Researcher: The target is the tRNA threonylcarbamoyladenosine biosynthesis protein TsaE from Spirochaetia: MIEKLSDGPVEETNLSLEDVQNRCTALVEYCLANCSRGAVWLMEGDLGAGKTTFVAAAAHALGIEDVVNSPTFNLHNHYTGLRGELNHFDLYRLGSSAMMELEFSEIWESPGEHFALHAIEWWTNLGTIHSALPFFRITLEIVDERRRNLRVQEIRQFEVHA

The starting minibinder is: MTEKEKMMILVKEVIEEIEDFLKKHPNHKNKKMLEEMLEALKKVKKKPPAGYSIINVKYMRSLYKEIFEEEEAEQ

In silico complex, binder last:
């Protein structure tokens, strides 16, 4: 289903956790093939929906051997893998004044020449996000403890409003 | 100086600033949050987690700078 992203949003219901990981791997392959400088992943879902686990699966697909976590007070972690870089942001605790002073948005706004994936949890705390990279809105919804709904939307705009 | 070296210098400075503030204000309303920051930074000082970015330290500083400035204004 990921291969149909160019035709519009892809939605799959009642996926196992293994299915979700396989879809994440497929999305990384899609981005590697279609997004030469990388992509911005806008992660959506409630606490416990599996956003960090999804990002960890992406790290694995990029050949990153480090453990990807979302610990307290970690705003940004940067990893390098065999197939590309991962910038993992968790904006859960972000306040508006701190955001303006840190200037970390430059990381996804000014992409380099090599593939870098920018995965942003709680991205709606930004209000509006800008990048020359393609955006992917990724929504995880809890069905039950072992099942999830997954929606993926590729957005070909220079900005996305929360 | 490398990015890691710059980060570790900042970690030490932030730890000292938080410790000094808590000594002067031992019953501050934000004591619990500041102690959590301090504990996290002491762990980073011993062994930074994989991928840990200097941005995390700057973020923590931005949070407590607002607290410290508010306390000074009340003086």
């Amino acid at each position: 289903m990921i291969e149909k992203l160019s035709d519009g949003p892809v939605e799959e219901t009642n996926l196992s956790l293994e299915d979700v990981q396989n879809r994440c791997t497929a999305l990384v392959e899609y981005c590697l093939a279609n997004c030469s400088r990388g992509a911005v992943w806008l992660m959506e879902g409630d606490l416990g929906a599996g956003k960090t686990t999804f990002v960890a699966a992406a790290a694995h697909a990029l050949g990153i051997e480090d453990v990807v976590n979302s610990p307290t007070f970690n705003l940004h972690n940067h990893y390098t893998g065999l197939r590309g870089e991962l910038n993992h942001f968790d904006l859960y605790r972000l306040g508006s004044s701190a955001m303006m002073e840190l200037e970390f948005s430059e990381i996804w706004e000014s992409p380099g020449e090599h593939f870098a994936l920018h995965a942003i949890e709680w991205w709606t705390n930004l209000g509006t996000i800008h990048s020359a990279l393609p955006f992917f809105r990724i929504t995880l919804e809890i069905v039950d403890e072992r099942r999830r709904n997954l929606r993926v939307q590729e957005i070909r705009q220079f900005e996305v409003h929360a | 100086m490398t990015e890691k070296e710059k980060m570790m210098i900042l970690v030490k400075e932030v730890i000292e600033e938080i410790e000094d503030f808590l000594k002067k204000h031992p019953n501050h309303k934000n004591k619990k949050m500041l102690e959590e920051m301090l504990e996290a930074l002491k762990k980073v000082k011993k062994k930074p987690p994989a991928g840990y970015s200097i941005i995390n330290v700057k973020y923590m500083r931005s949070l407590y700078k607002e607290i410290f400035e508010e306390e000074e204004a009340e003086q």

Modeller: All structures and binding outcomes here are predictions, with no experiments behind them.

Researcher: Binder E36 packs against target F73, and binder A50 against target D66. Any binding penalty from E36R+A50Q?

Modeller: Yes, a predicted penalty, so the starting design stays. The variant has no reliable placement, and either mutation could be responsible.

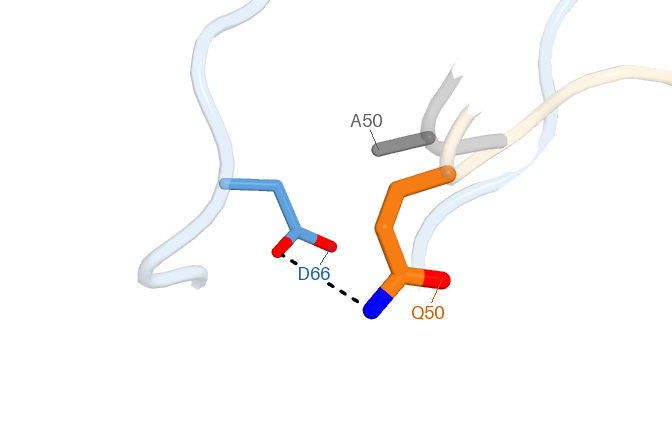
A50Q near target D66, with the old side chain gray, the new one orange and target residues blue. Dashes in these pictures mark polar contacts in a single prediction; the discussion ignores those that don't recur across predictions.

Researcher: Is E36I+K58F bad news for binding? Binder E36 rests on target F73, while binder K58 has no steady contact.

Modeller: Yes, very bad news in the prediction. The pose is uncertain, so contacts cannot explain the loss.

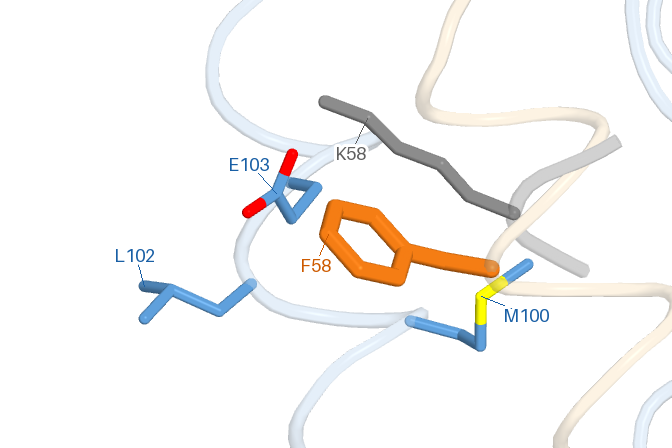
K58F near target M100, L102 and E103.

Researcher: Binder M60 packs against target F73, which binder L63 grazes. How does M60V+L63V change binding?

Modeller: It sharply erodes predicted binding, leaving no dependable pose. Valines may be too short to cover that ring, and they suit helices less well.

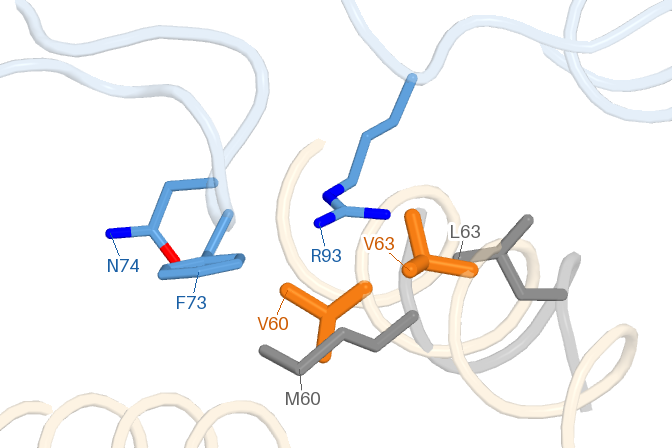
M60V+L63V near target F73, N74 and R93.

Researcher: Does Y59E+S62E make a better binder? Binder Y59 lies against target L75, R93 and L94 and hydrogen-bonds to the R93 backbone; binder S62 has no steady partner.

Modeller: No, a far worse one, as modelled, with no settled placement. Losing the aromatic ring or adding negative charge near target E101 could be the cause.

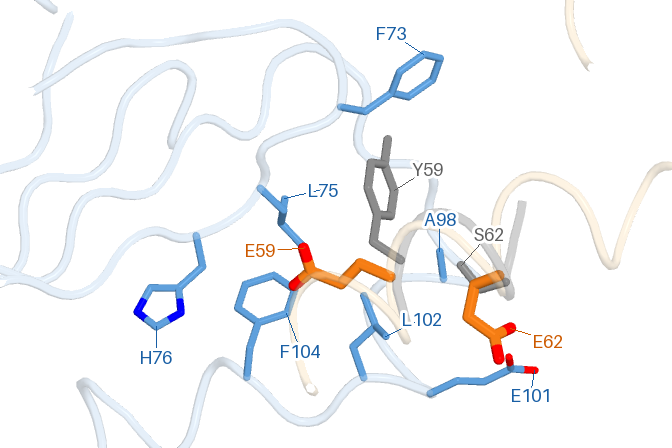
Y59E+S62E overlaid on the earlier pose, near target L75, E101 and L102.

Researcher: In the binder's loop, A50 meets target D66 and Y52 meets target N74. Would A50R+Y52V hurt binding?

Modeller: Yes, it's predicted to hurt badly, and the docking is unclear. Any attraction between arginine and target D66 apparently cannot offset the pair's costs.

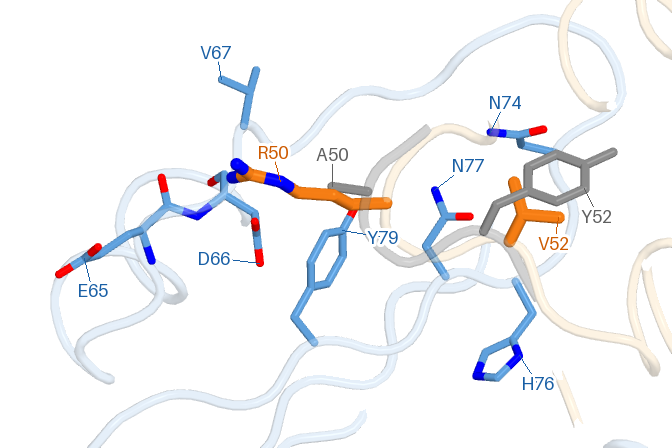
A50R+Y52V overlaid on the earlier pose, near target D66 and N74.

Researcher: Does Y52F+K58M favour or disfavour binding? Of these binder residues, only Y52 has a steady contact, with target N74.

Modeller: It strongly disfavours computed binding, and no clear pose emerges. The tyrosine hydroxyl, the lysine charge or both may matter.

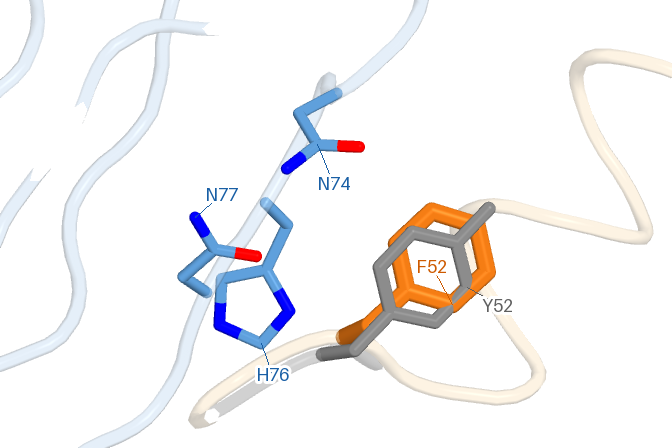
Y52F overlaid on the earlier pose, near target N74, H76 and N77.

Researcher: Any penalty from Y59W alone, replacing the tyrosine against target L75, R93 and L94?

Modeller: Yes, a large predicted penalty, with no trustworthy pose. In this sequence, the larger ring may not compensate for the tyrosine's lost hydrogen bond.

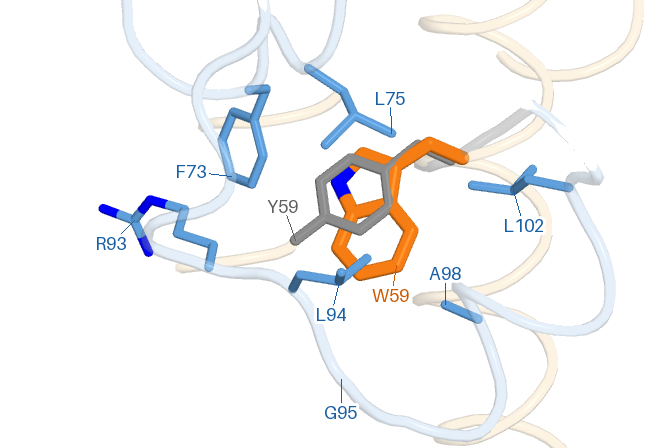
Y59W overlaid on the earlier pose, near target L75, R93 and L94.

Researcher: Binder G51 shares a backbone hydrogen bond with target H78, and binder I55 sits against target H76 and F104. Is G51R+I55L bad news?

Modeller: Yes, expected binding falls steeply, and the binder cannot be placed reliably. The loop may need glycine's backbone freedom, or leucine may fit less snugly than isoleucine.

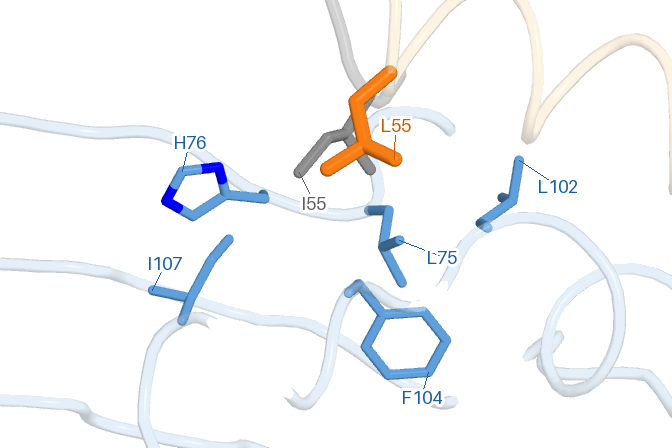
I55L near target L75, H76 and F104.

Researcher: Binder H28, in a loop, has no steady target contact. How does H28N change binding?

Modeller: It boosts predicted binding, giving the best design so far. Binder N28 makes no steady contact either, and binder Y59 loses its packing against target R93, so the contacts don't explain the gain.

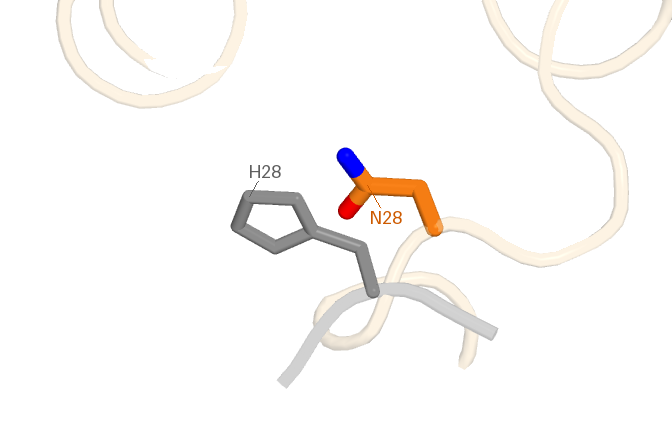
H28N, with no target residue close enough to draw.

Researcher: With H28N kept, binder M37 touches target F73, and binder Y59 touches target L75 and M100. Does M37V+Y59F make a better binder?

Modeller: No, it's predicted to be much worse, with an unresolved pose. Shortening the methionine or removing the hydroxyl could each weaken the fit.

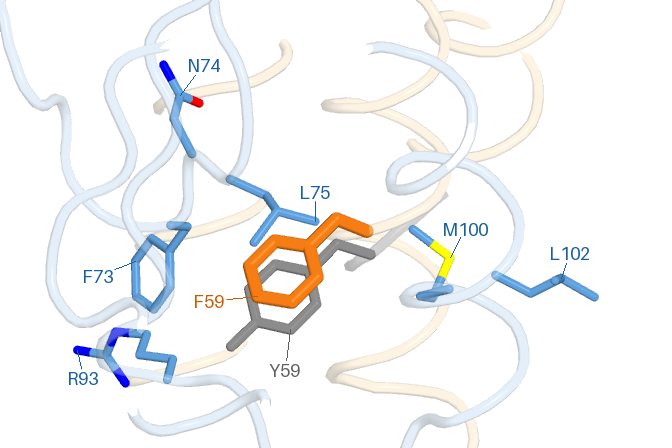
Y59F near target F73, L75 and M100.

Researcher: Binder Y52 now only brushes target N77. Would Y52N hurt how the binder sticks?

Modeller: Yes, it should hurt greatly, and no convincing placement remains. That light contact hardly explains it; perhaps the ring helps shape the binder's loop.

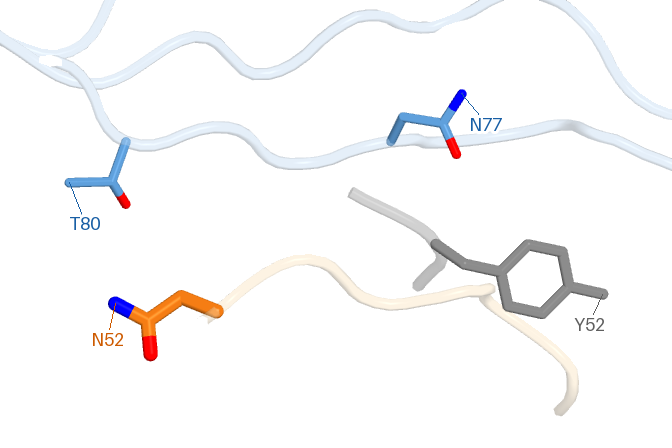
Y52N overlaid on the earlier pose, near target N77 and T80.

Researcher: Binder K65, in the third helix, has no steady target partner. Does K65R favour or disfavour binding?

Modeller: Neither: the prediction is about the same, so K65R is not kept. Arginine preserves the charge and also finds no steady partner, which probably explains it.

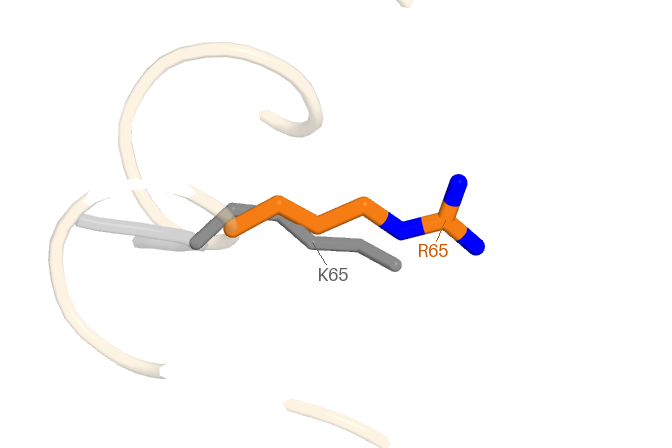
K65R, with no target residue close enough to draw.

Researcher: Binder E17, in the first helix, also lacks a steady target contact. Any penalty from E17L?

Modeller: None; it's a predicted bonus, and E17L joins H28N. Binder L17 stays off the interface, but binder M33 now packs against target F73. The effect may be indirect, through how the binder's helices settle together.

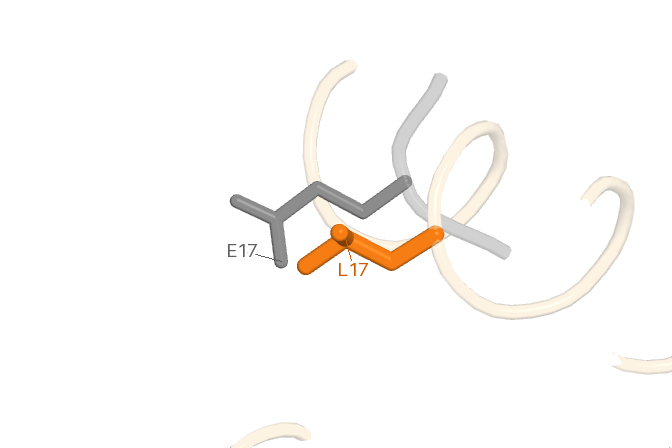
E17L, with no target residue close enough to draw.

Researcher: Binder A40 grazes target T72. Binder Y59 now contacts target F73, L75, A98 and L102 and hydrogen-bonds to the target's R93 backbone. Is A40V+Y59W bad news?

Modeller: No, it's good news for modelled binding, and both are kept. Binder V40 meets target P71, while binder W59 lies against target F73, L75, R93 and L102. Binder Y52 gains a hydrogen bond to the target's F73 backbone, binder S62 gains one to target E101, and binder I55 reaches target L75. Binder N56 loses a hydrogen bond to target N74.

Y59W alone was strongly disfavoured in the starting design, so its fit probably depends on A40V, the earlier mutations or both. Neither new mutation can take the credit alone.

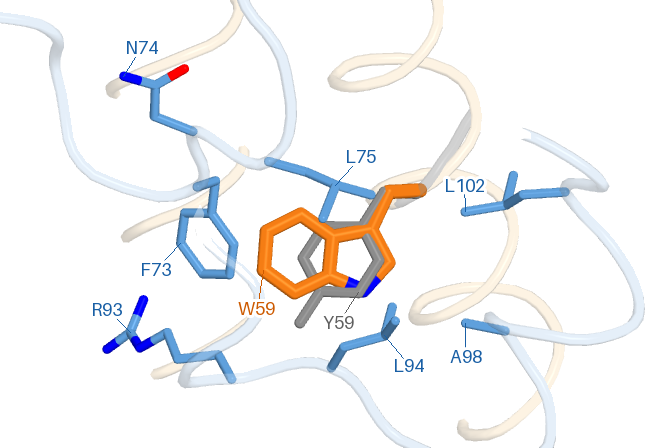
Y59W near target F73, L75, R93 and L102.

Researcher: In the best design so far, binder K58 just skims target L102. How does K58E change binding?

Modeller: It severely erodes expected binding, leaving the pose in doubt. Glutamate may be repelled by target E101 and E103. Both earlier variants that removed this lysine also fared badly, though each carried another mutation.

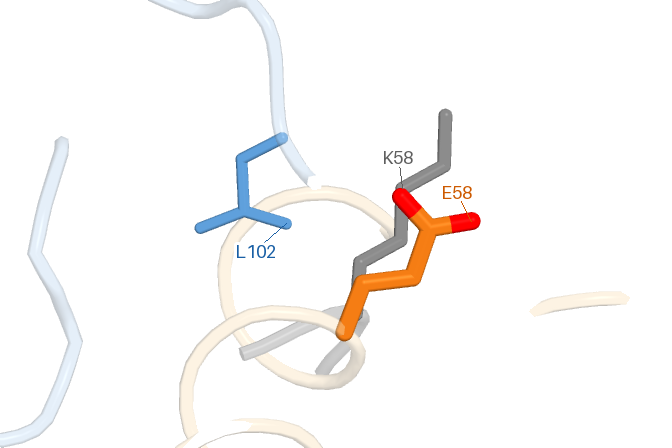
K58E near target L102.

Researcher: Binder N56 rests on target N74 and hydrogen-bonds to the backbone of target L75 and H76. Does N56Q make a better binder?

Modeller: No, a far worse one by prediction, without a credible pose. The extra methylene probably pushes the amide out of position for those bonds.

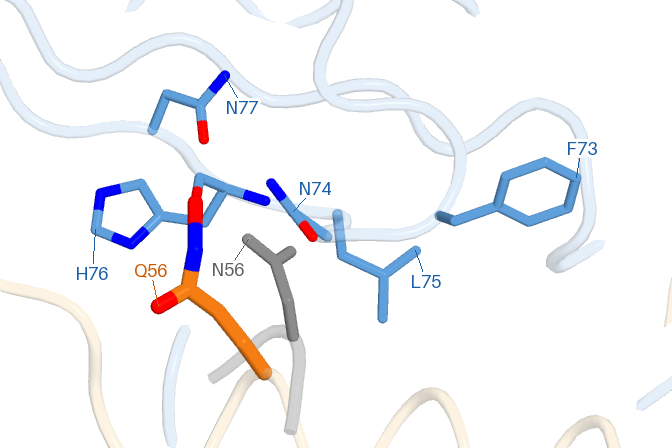
N56Q near target N74, L75 and H76.

Researcher: Which design is best overall?

Modeller: The one carrying E17L+H28N+A40V+Y59W, which has a confidently modelled interface and is predicted to bind far better than the start: MTEKEKMMILVKEVIELIEDFLKKHPNNKNKKMLEEMLEVLKKVKKKPPAGYSIINVKWMRSLYKEIFEEEEAEQ

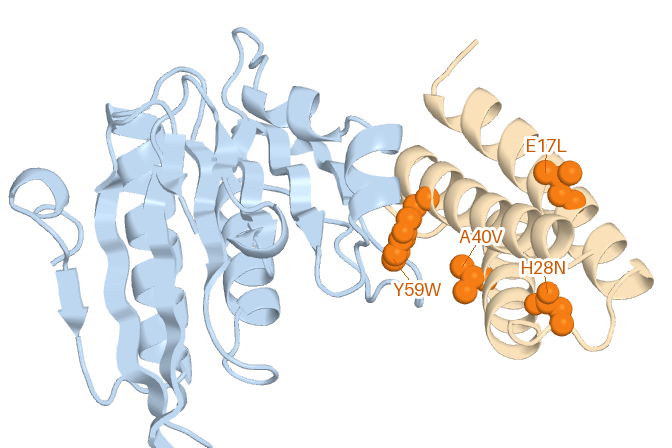
The final complex, with the target pale blue, the binder pale orange and the mutated side chains as orange spheres.

Researcher: What does this target want from a binder?

Modeller: The predictions favour nonpolar cover over target F73, supplied by binder M37, W59, M60 and L63, with E36 alongside. Binder V40, P49 and Y52 surround target P71, and binder I55 fits against target L75, H76 and F104.

They also favour well-placed hydrogen bonds: binder G51, Y52 and N56 to the target's backbone, and binder S53, S62 and E66 to target H76, E101 and S97 respectively. Away from the interface, binder L17 and N28 appear to help indirectly.

On the binder, they favour keeping tyrosine at 52, asparagine's short amide at 56 and an aromatic ring at 59, where tryptophan depends on its context. They argue against an acid at 58 and, less surely because those mutations came in pairs, against shortening the side chains around target F73 or replacing the binder's G51.